Study Problems: Minibinder Substitutions on a Hemerythrin-like Domain

The target is the hemerythrin-like domain-containing protein from Massilia.

Target sequence: MSLQTLQKLLQSNFLTQTALTQGQVNHTFHAVQRLYDTCRWRKIEMFLIPAIRRTTHDADQLLPDLDCLSQAAAKSMEALSDGLGGTMVDCEAKVANFCACVETFCSALLKRLEREEKELFPVARAVISGETWFSLANQMLAHDAHRQESKATAAPAAAAGKRGRARAPRTEVEHLHDDPFSAVYAH

Starting binder, the first working design: MSKEDFKIFYLLFDRHIEILIKTYMKDYLKKNKGSKKGKKYGKQFKKFEKNKKKKVKEFKEELKKE

The predicted pose of the binder on its target:
Amino acid sequence: MSLQTLQKLLQSNFLTQTALTQGQVNHTFHAVQRLYDTCRWRKIEMFLIPAIRRTTHDADQLLPDLDCLSQAAAKSMEALSDGLGGTMVDCEAKVANFCACVETFCSALLKRLEREEKELFPVARAVISGETWFSLANQMLAHDAHRQESKATAAPAAAAGKRGRARAPRTEVEHLHDDPFSAVYAH
Amino acid sequence: MSKEDFKIFYLLFDRHIEILIKTYMKDYLKKNKGSKKGKKYGKQFKKFEKNKKKKVKEFKEELKKE
Repeated sequence: MSLQTLQKLLQSNFLTQTALTQGQVNHTFHAVQRLYDTCRWRKIEMFLIPAIRRTTHDADQLLPDLDCLSQAAAKSMEALSDGLGGTMVDCEAKVANFCACVETFCSALLKRLEREEKELFPVARAVISGETWFSLANQMLAHDAHRQESKATAAPAAAAGKRGRARAPRTEVEHLHDDPFSAVYAH
Repeated sequence: MSKEDFKIFYLLFDRHIEILIKTYMKDYLKKNKGSKKGKKYGKQFKKFEKNKKKKVKEFKEELKKE
């Protein structure tokens, strides 16, 4: 798992160092940022969780717990982002703080994935009908077709032209309230 | 973390729900084999599998360009 790979990098390489290069810091932050952006646009968030909410109250305690884990990851990413504004990771204490933030991010996301598999999916299996699974599959196909169409029409901008600040996509669909990560960070 | 690790992570996040959906679609088709609904949803299932294979193929091609 990519999160486990990031944790191993911290434990085997970074924590033994008295300083990190700017390249190490930037690479790690970009990995964290990309992992976080991936979590915002998961099909589980967009399609499965809303279907569960419409069908049962059995997940009413679990879903806020999952949201808290994602918020913990987001707070750790913000702490990393705030620290990058010209601060050098040039001593053991700063290396330890940097690694602790990344570890908190990874642990929060790994814990969320574990709870989804062990707790959320059993609820989904219990309450979602066979025909509803086909409706979810159609929604996912439509989403994938839209992403593929957007990707094919997007001019390859220079690499520097990408959204450096995790801008929520600004399409009309992006104003929907089914993306709790985007709503949390808009403020 | 590399671009390849990021893309693998993205694929794994969606893989869990795709596996879940695929499992229940297969169960439904098994229960409805030979029926009108089974034939209709069988076509939809093949479309879903083709889309998933296309995504994996495209992801692997992007990794090779790195």

All structures and all changes in binding here come from computer prediction; nothing was measured at the bench.

1. Problem: Determine whether the F45L variant retains, exceeds, or falls short of the predicted binding of the working design. Phe45 sits on the binder's second helix and only grazes the target's Phe134.
Solution: It is predicted to fall short. The model finds no placement for the variant that it trusts, so the new contacts of Leu45 cannot be read. The slight contact of Phe45 does not explain the loss. The working design keeps Phe45.

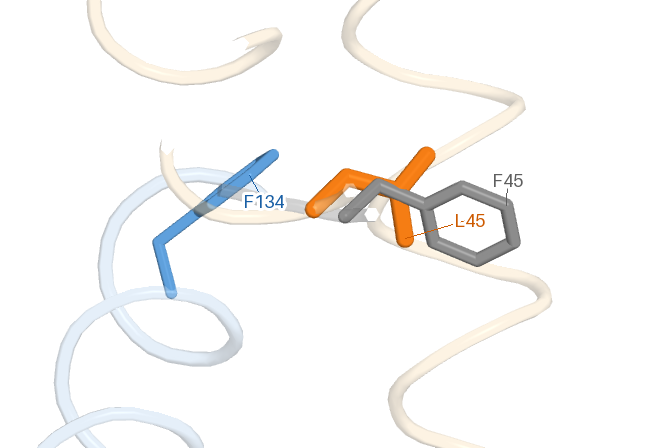
Close-up of F45L, with the old side chain in gray, the new one in orange and the target's Phe134 in blue. The close-ups each come from a single predicted structure, whose polar contacts are dashed; the text follows the consensus of the predictions, so the two can differ.

2. Problem: Evaluate the effect of Y41R on the predicted affinity of the binder for the target. Tyr41, on the second helix, packs against the target's Phe134.
Solution: No discernible effect is predicted. Arg41 still lies against Phe134 and adds a salt bridge to the target's Glu131, but the binder shifts and its Lys37 loses its own salt bridge to that same Glu131. One charge pair probably just replaces another. The working design stays unchanged.

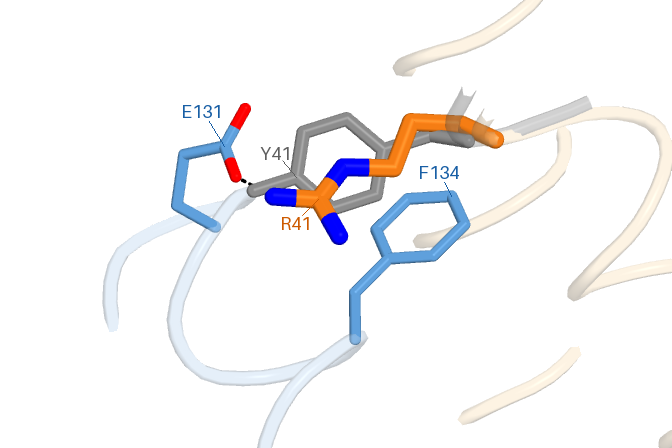
Close-up of Y41R, with the target's Glu131 and Phe134.

3. Problem: Could you possibly give me your verdict on F9L with Y24M: a help, a hindrance, or neither for predicted binding? Both positions are on the first helix. Phe9 packs on the target's Ser2, Leu3, Leu35, Thr38 and Cys39; Tyr24 packs on its Arg125 and Trp133.
Solution: A help, and a large one by prediction. Leu9 keeps Ser2, Leu3 and Leu35 but gives up Thr38 and Cys39, while Met24 keeps both of its neighbors. The binder shifts, and its His16 gains a hydrogen bond to the target's Glu116. These contacts do not fully explain so large a gain, and the two substitutions are not separated. Both enter the working design.

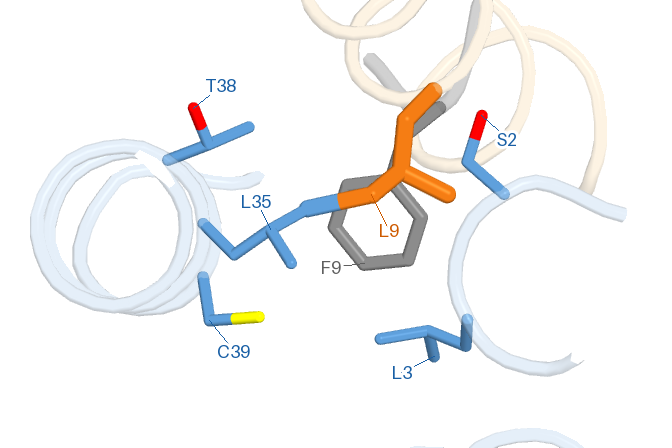
Close-up of F9L, with the target's Ser2, Leu3, Leu35, Thr38 and Cys39.

4. Problem: Determine whether the Y10Q variant retains, exceeds, or falls short of the predicted binding of the working design. Tyr10, on the first helix, packs on the target's Thr38 and hydrogen-bonds to its Arg147.
Solution: It is predicted to retain it. Gln10 packs on Leu35 and Thr38 and hydrogen-bonds to Thr38. Both side chains can combine packing with a hydrogen bond, which may be why the exchange is neutral. Tyr10 stays in the working design.

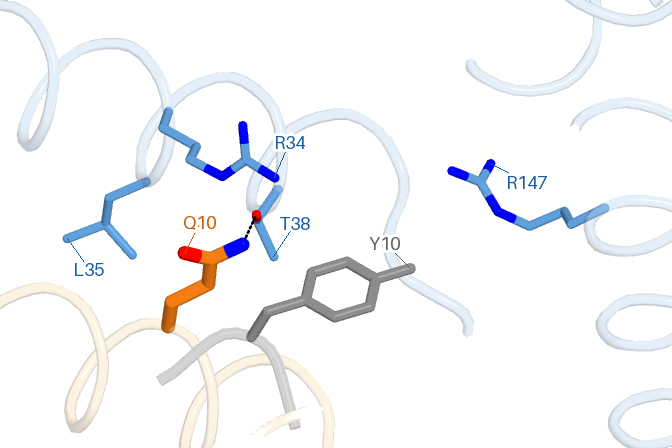
Close-up of Y10Q, with the target's Arg34, Leu35, Thr38 and Arg147.

5. Problem: Evaluate the effect of F13E with M25V on the predicted affinity of the binder for the target. Both lie on the first helix. Phe13 packs on the target's Thr38, Cys39, Arg42 and Leu113; Met25 packs on its Phe134 and Ala137.
Solution: Affinity is predicted to drop sharply. Glu13 holds no steady contact, whereas Val25 still packs, on Trp133 and Phe134. The binder also loses the hydrogen bond from His16 to Glu116. A charged side chain probably cannot replace the greasy packing of Phe13, though the pair leaves each share of the loss unknown. Neither substitution is kept.

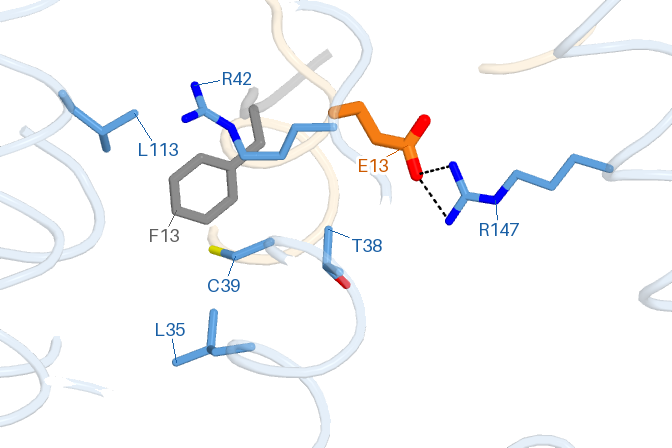
Close-up of F13E, with the target's Leu35, Thr38, Cys39, Arg42, Leu113 and Arg147.

6. Problem: Could you possibly give me your verdict on I17A with I21V: a help, a hindrance, or neither for predicted binding? On the first helix, Ile17 packs on the target's Lys43, Ile44 and Leu48, and Ile21 on its Trp133, Ala137 and Met140.
Solution: A help, by prediction. Ala17 touches only Ile44, while Val21 keeps all three neighbors. The binder shifts, and its Phe6 gains packing on the target's Thr28 and Cys106. Perhaps the smaller side chains allow a better overall fit, but the pair does not show which one matters. Both join the working design.

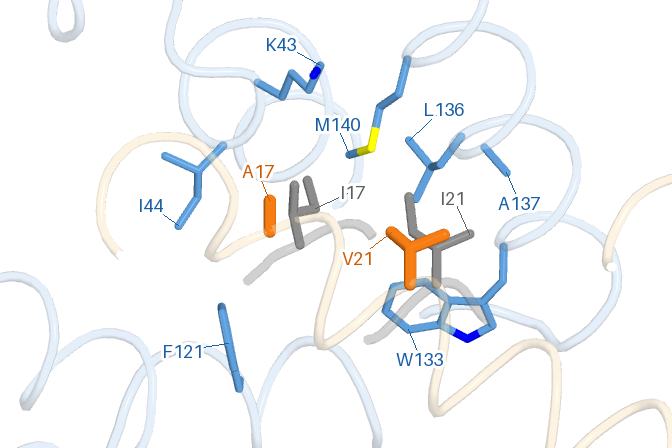
Close-up of I17A and I21V, with the target's Lys43, Ile44, Phe121, Trp133, Leu136, Ala137 and Met140.

7. Problem: Determine whether the L9M, E18R variant retains, exceeds, or falls short of the predicted binding of the working design. On the first helix, Leu9 packs on the target's Leu10, Leu35, Cys106 and Leu110. Glu18 forms a salt bridge with its Lys43, but lies near the like-charged Asp144.
Solution: It is predicted to fall short. Met9 keeps all its neighbors except Leu10. Arg18 reverses the charges, pairing with Asp144 but now crowding Lys43, and the binder's Arg15 loses its own salt bridge to Asp144. The charge reversal may bring no net gain, although the effect of Met9 is not separated. Leu9 and Glu18 stay.

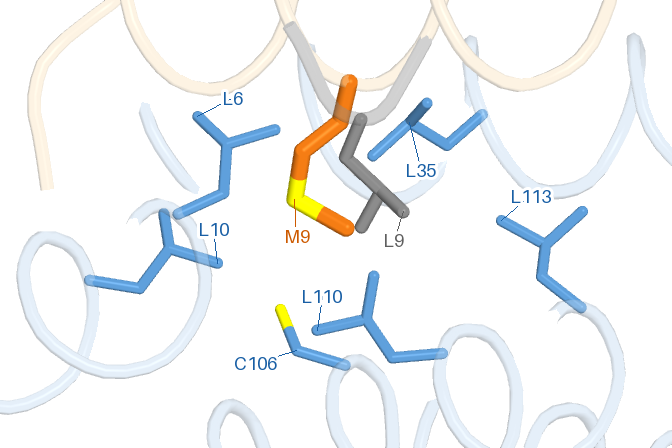
Close-up of L9M, with the target's Leu6, Leu10, Leu35, Cys106, Leu110 and Leu113.

8. Problem: Evaluate the effect of F6H with M25E on the predicted affinity of the binder for the target. On the first helix, Phe6 packs among the target's Thr28, Ala31, Val32, Leu35, Val102 and Cys106, and Met25 against its Trp133, Phe134 and Ala137.
Solution: Affinity is predicted to drop sharply. No trustworthy placement emerges, so there are no new contacts to interpret. Both substitutions put more polar groups where the target is mostly nonpolar, a likely but unseparated cause. The working design is unchanged.

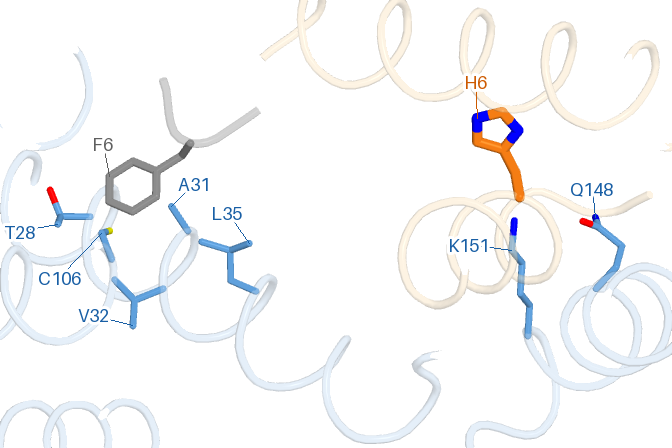
Close-up of F6H laid onto the earlier design's pose, with the target's Thr28, Ala31, Val32, Leu35, Cys106, Gln148 and Lys151.

9. Problem: Could you possibly give me your verdict on M25D: a help, a hindrance, or neither for predicted binding? Met25 packs on the target's Trp133, Phe134 and Ala137 from the first helix.
Solution: A serious hindrance, by prediction. Again the model commits to no placement. Here the substitution stands alone, so the loss belongs to position 25; a short, negatively charged side chain is probably a poor match for two aromatic rings and an alanine. Met25 stays.

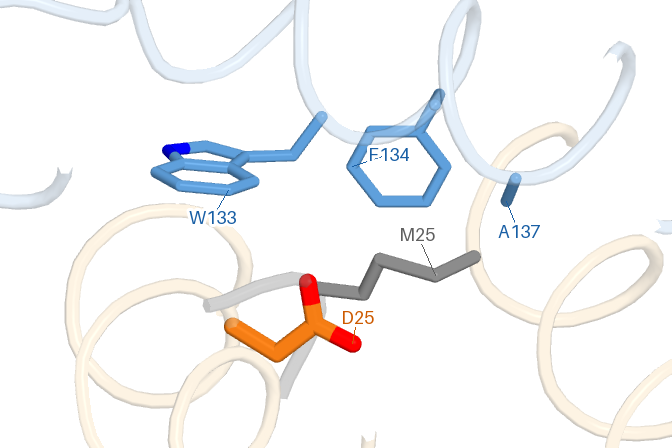
Close-up of M25D laid onto the earlier design's pose, with the target's Trp133, Phe134 and Ala137.

10. Problem: Determine whether the F6K variant retains, exceeds, or falls short of the predicted binding of the working design. Phe6, near the start of the first helix, packs on the target's Thr28, Ala31, Val32, Leu35, Val102 and Cys106.
Solution: It is predicted to fall short. Lys6 keeps no steady contact, and the binder shifts. Its Lys55 gains a salt bridge to the target's Asp144, evidently too little to compensate. A charged side chain likely gains nothing from this nonpolar pocket. Phe6 stays.

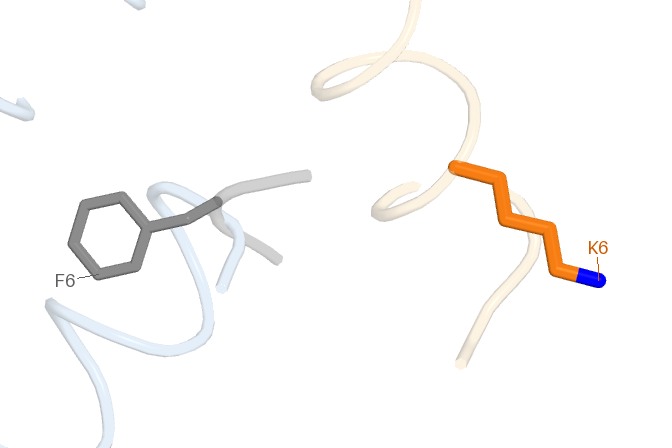
Close-up of F6K, with the old binder laid onto the new pose; no target residue is close enough to be drawn.

11. Problem: Evaluate the effect of F13R on the predicted affinity of the binder for the target. Phe13, on the first helix, packs on the target's Cys39, Arg42, Leu109 and Leu113.
Solution: Affinity is predicted to decrease. The binder shifts, and Arg13 ends up near the target's Lys151, a like charge, with none of the old packing. Lost hydrophobic contact and charge repulsion both plausibly contribute. Phe13 stays.

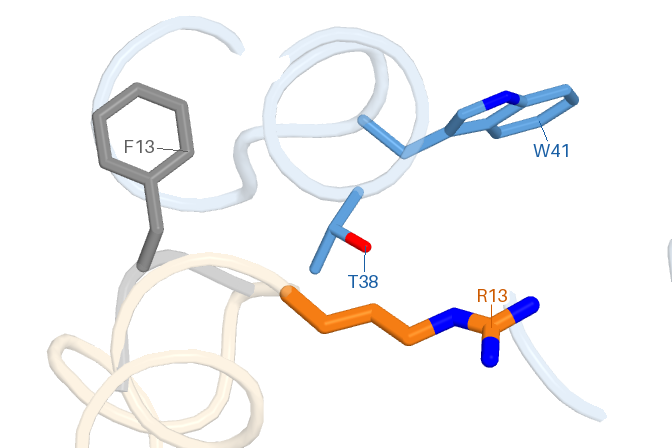
Close-up of F13R, with the old binder laid onto the new pose and the target's Thr38 and Trp41.

12. Problem: Could you possibly give me your verdict on M25E with Q44E: a help, a hindrance, or neither for predicted binding? Met25, on the first helix, packs on the target's Trp133, Phe134 and Ala137; Gln44, on the second, packs on Phe134.
Solution: A serious hindrance, by prediction. The model trusts no placement. Two new negative charges beside Phe134 probably suit it badly, though the share due to Glu44 is unknown. Neither substitution is kept.

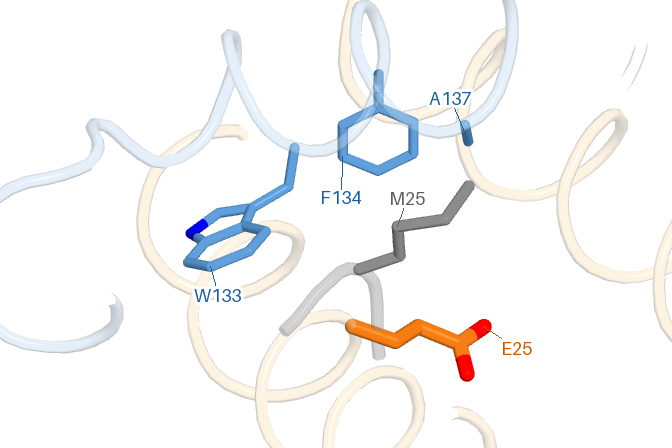
Close-up of M25E laid onto the earlier design's pose, with the target's Trp133, Phe134 and Ala137.

13. Problem: Determine whether the L20S, L63P variant retains, exceeds, or falls short of the predicted binding of the working design. Leu20, on the first helix, packs on the target's Leu48, Phe121, Arg125 and Trp133. Leu63, late in the second, only brushes its Arg34.
Solution: It is predicted to fall far short. Ser20 reaches only Phe121, and Pro63 has no steady contact. The small, polar serine probably gives up useful packing, but the proline could also contribute. Both leucines stay.

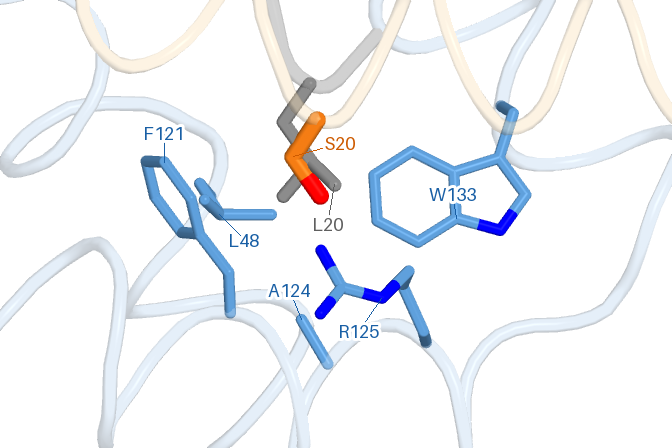
Close-up of L20S, with the target's Leu48, Phe121, Ala124, Arg125 and Trp133.

14. Problem: Evaluate the effect of D5L on the predicted affinity of the binder for the target. Asp5, near the start of the first helix, packs on the target's Leu10.
Solution: Affinity is predicted to increase. Leu5 packs on Leu9, Leu10 and Asn13, and the backbone of the binder's Ser2 gains a hydrogen bond to Asn13. Exchanging a charge for a greasy side chain beside two leucines likely helps. Leu5 enters the working design.

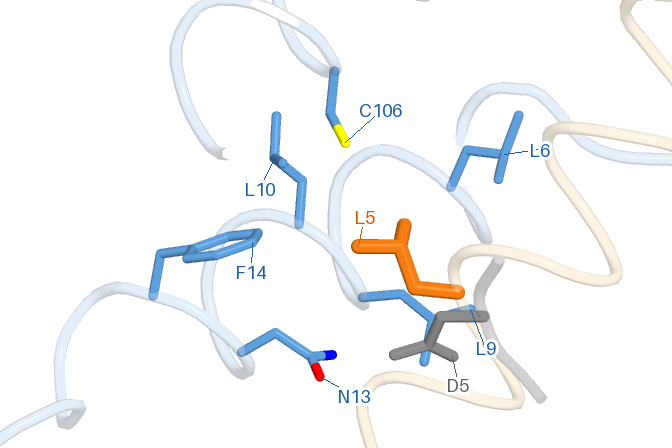
Close-up of D5L, with the target's Leu6, Leu9, Leu10, Asn13, Phe14 and Cys106.

15. Problem: Could you possibly give me your verdict on H16S with E18P: a help, a hindrance, or neither for predicted binding? On the first helix, His16 packs on the target's Leu113, Glu116, Glu117 and Phe121 and hydrogen-bonds to Glu116; Glu18 forms a salt bridge with its Lys43.
Solution: A hindrance, by prediction. Ser16 keeps only Phe121 and hydrogen-bonds to Arg42 instead, while Pro18 loses the salt bridge and merely grazes Lys43 and Met140. Proline also tends to disrupt helices, a possible added cost, but the two effects are not separated. His16 and Glu18 stay.

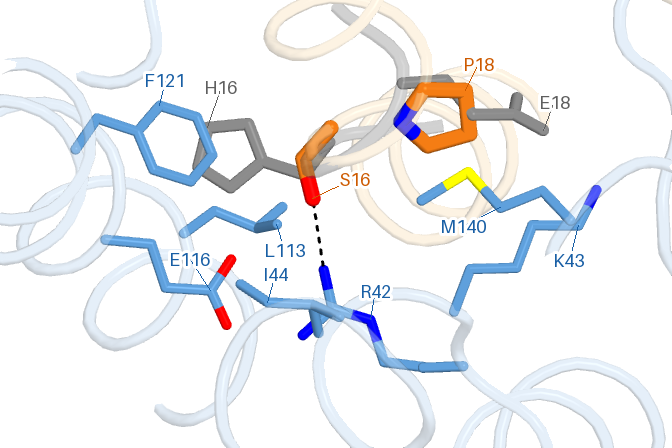
Close-up of H16S and E18P, with the target's Arg42, Lys43, Ile44, Leu113, Glu116, Phe121 and Met140.

16. Problem: Determine whether the E4K, F6Y variant retains, exceeds, or falls short of the predicted binding of the working design. On the first helix, Glu4 barely meets the target's Leu9, while Phe6 packs on Thr28, Ala31, Val32, Leu35, Val102 and Cys106.
Solution: It is predicted to fall short. Lys4 has no steady contact, and Tyr6 packs on Ala31, Arg34 and Leu35, losing the rest. The added hydroxyl may fit this nonpolar pocket poorly, though Lys4 could share the blame. Glu4 and Phe6 stay.

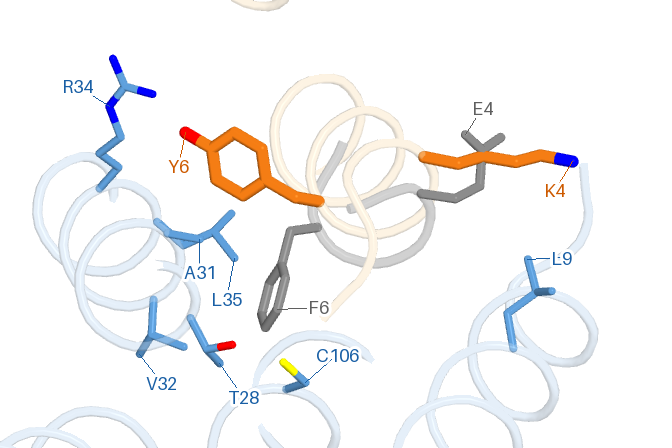
Close-up of F6Y and E4K, with the target's Leu9, Thr28, Ala31, Val32, Arg34, Leu35 and Cys106.

The best design overall is therefore the one carrying F9L, Y24M, I17A, I21V and D5L, predicted to bind far better than the starting binder.

Final binder sequence: MSKELFKILYLLFDRHAEILVKTMMKDYLKKNKGSKKGKKYGKQFKKFEKNKKKKVKEFKEELKKE

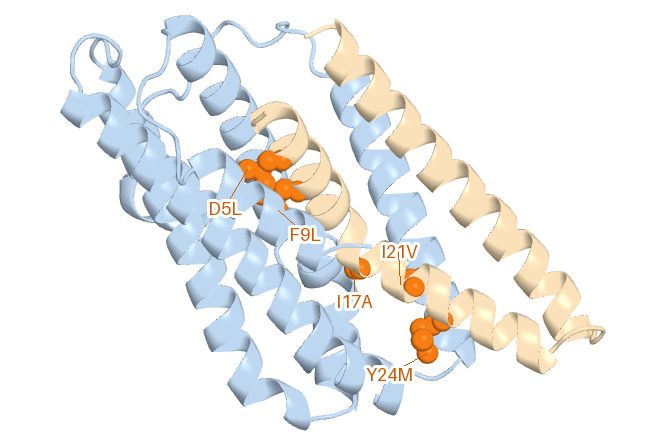
The whole final complex, with the target in pale blue, the binder in pale orange and the side chains that differ from the start as orange spheres.

What does this target want from a binder? The predictions favor a first helix with a largely hydrophobic face. Position 5 gains from leucine beside the target's Leu9 and Leu10. Position 6 favors phenylalanine: lysine alone weakens predicted binding, and histidine and tyrosine appear only in pairs that also do worse. Position 13 likewise favors phenylalanine over arginine, and probably over glutamate. Position 25 favors methionine; aspartate alone is very costly, and glutamate fares badly in both of its pairs. Leucine at 20 looks valuable, though its serine test is clouded by a proline elsewhere.

Bulk is not always better: leucine at 9, methionine at 24, alanine at 17 and valine at 21 all arrive in favorable pairs, so their separate merits remain open. Polar groups have their place, with His16 facing the target's Glu116 and Glu18 facing its Lys43, though both were tested only in combinations. Positions 10 and 41 tolerate the polar or charged replacements tried. Above all, the predictions advise against placing charge in the nonpolar pockets around 6, 13 and 25, and suggest caution with proline within the helices.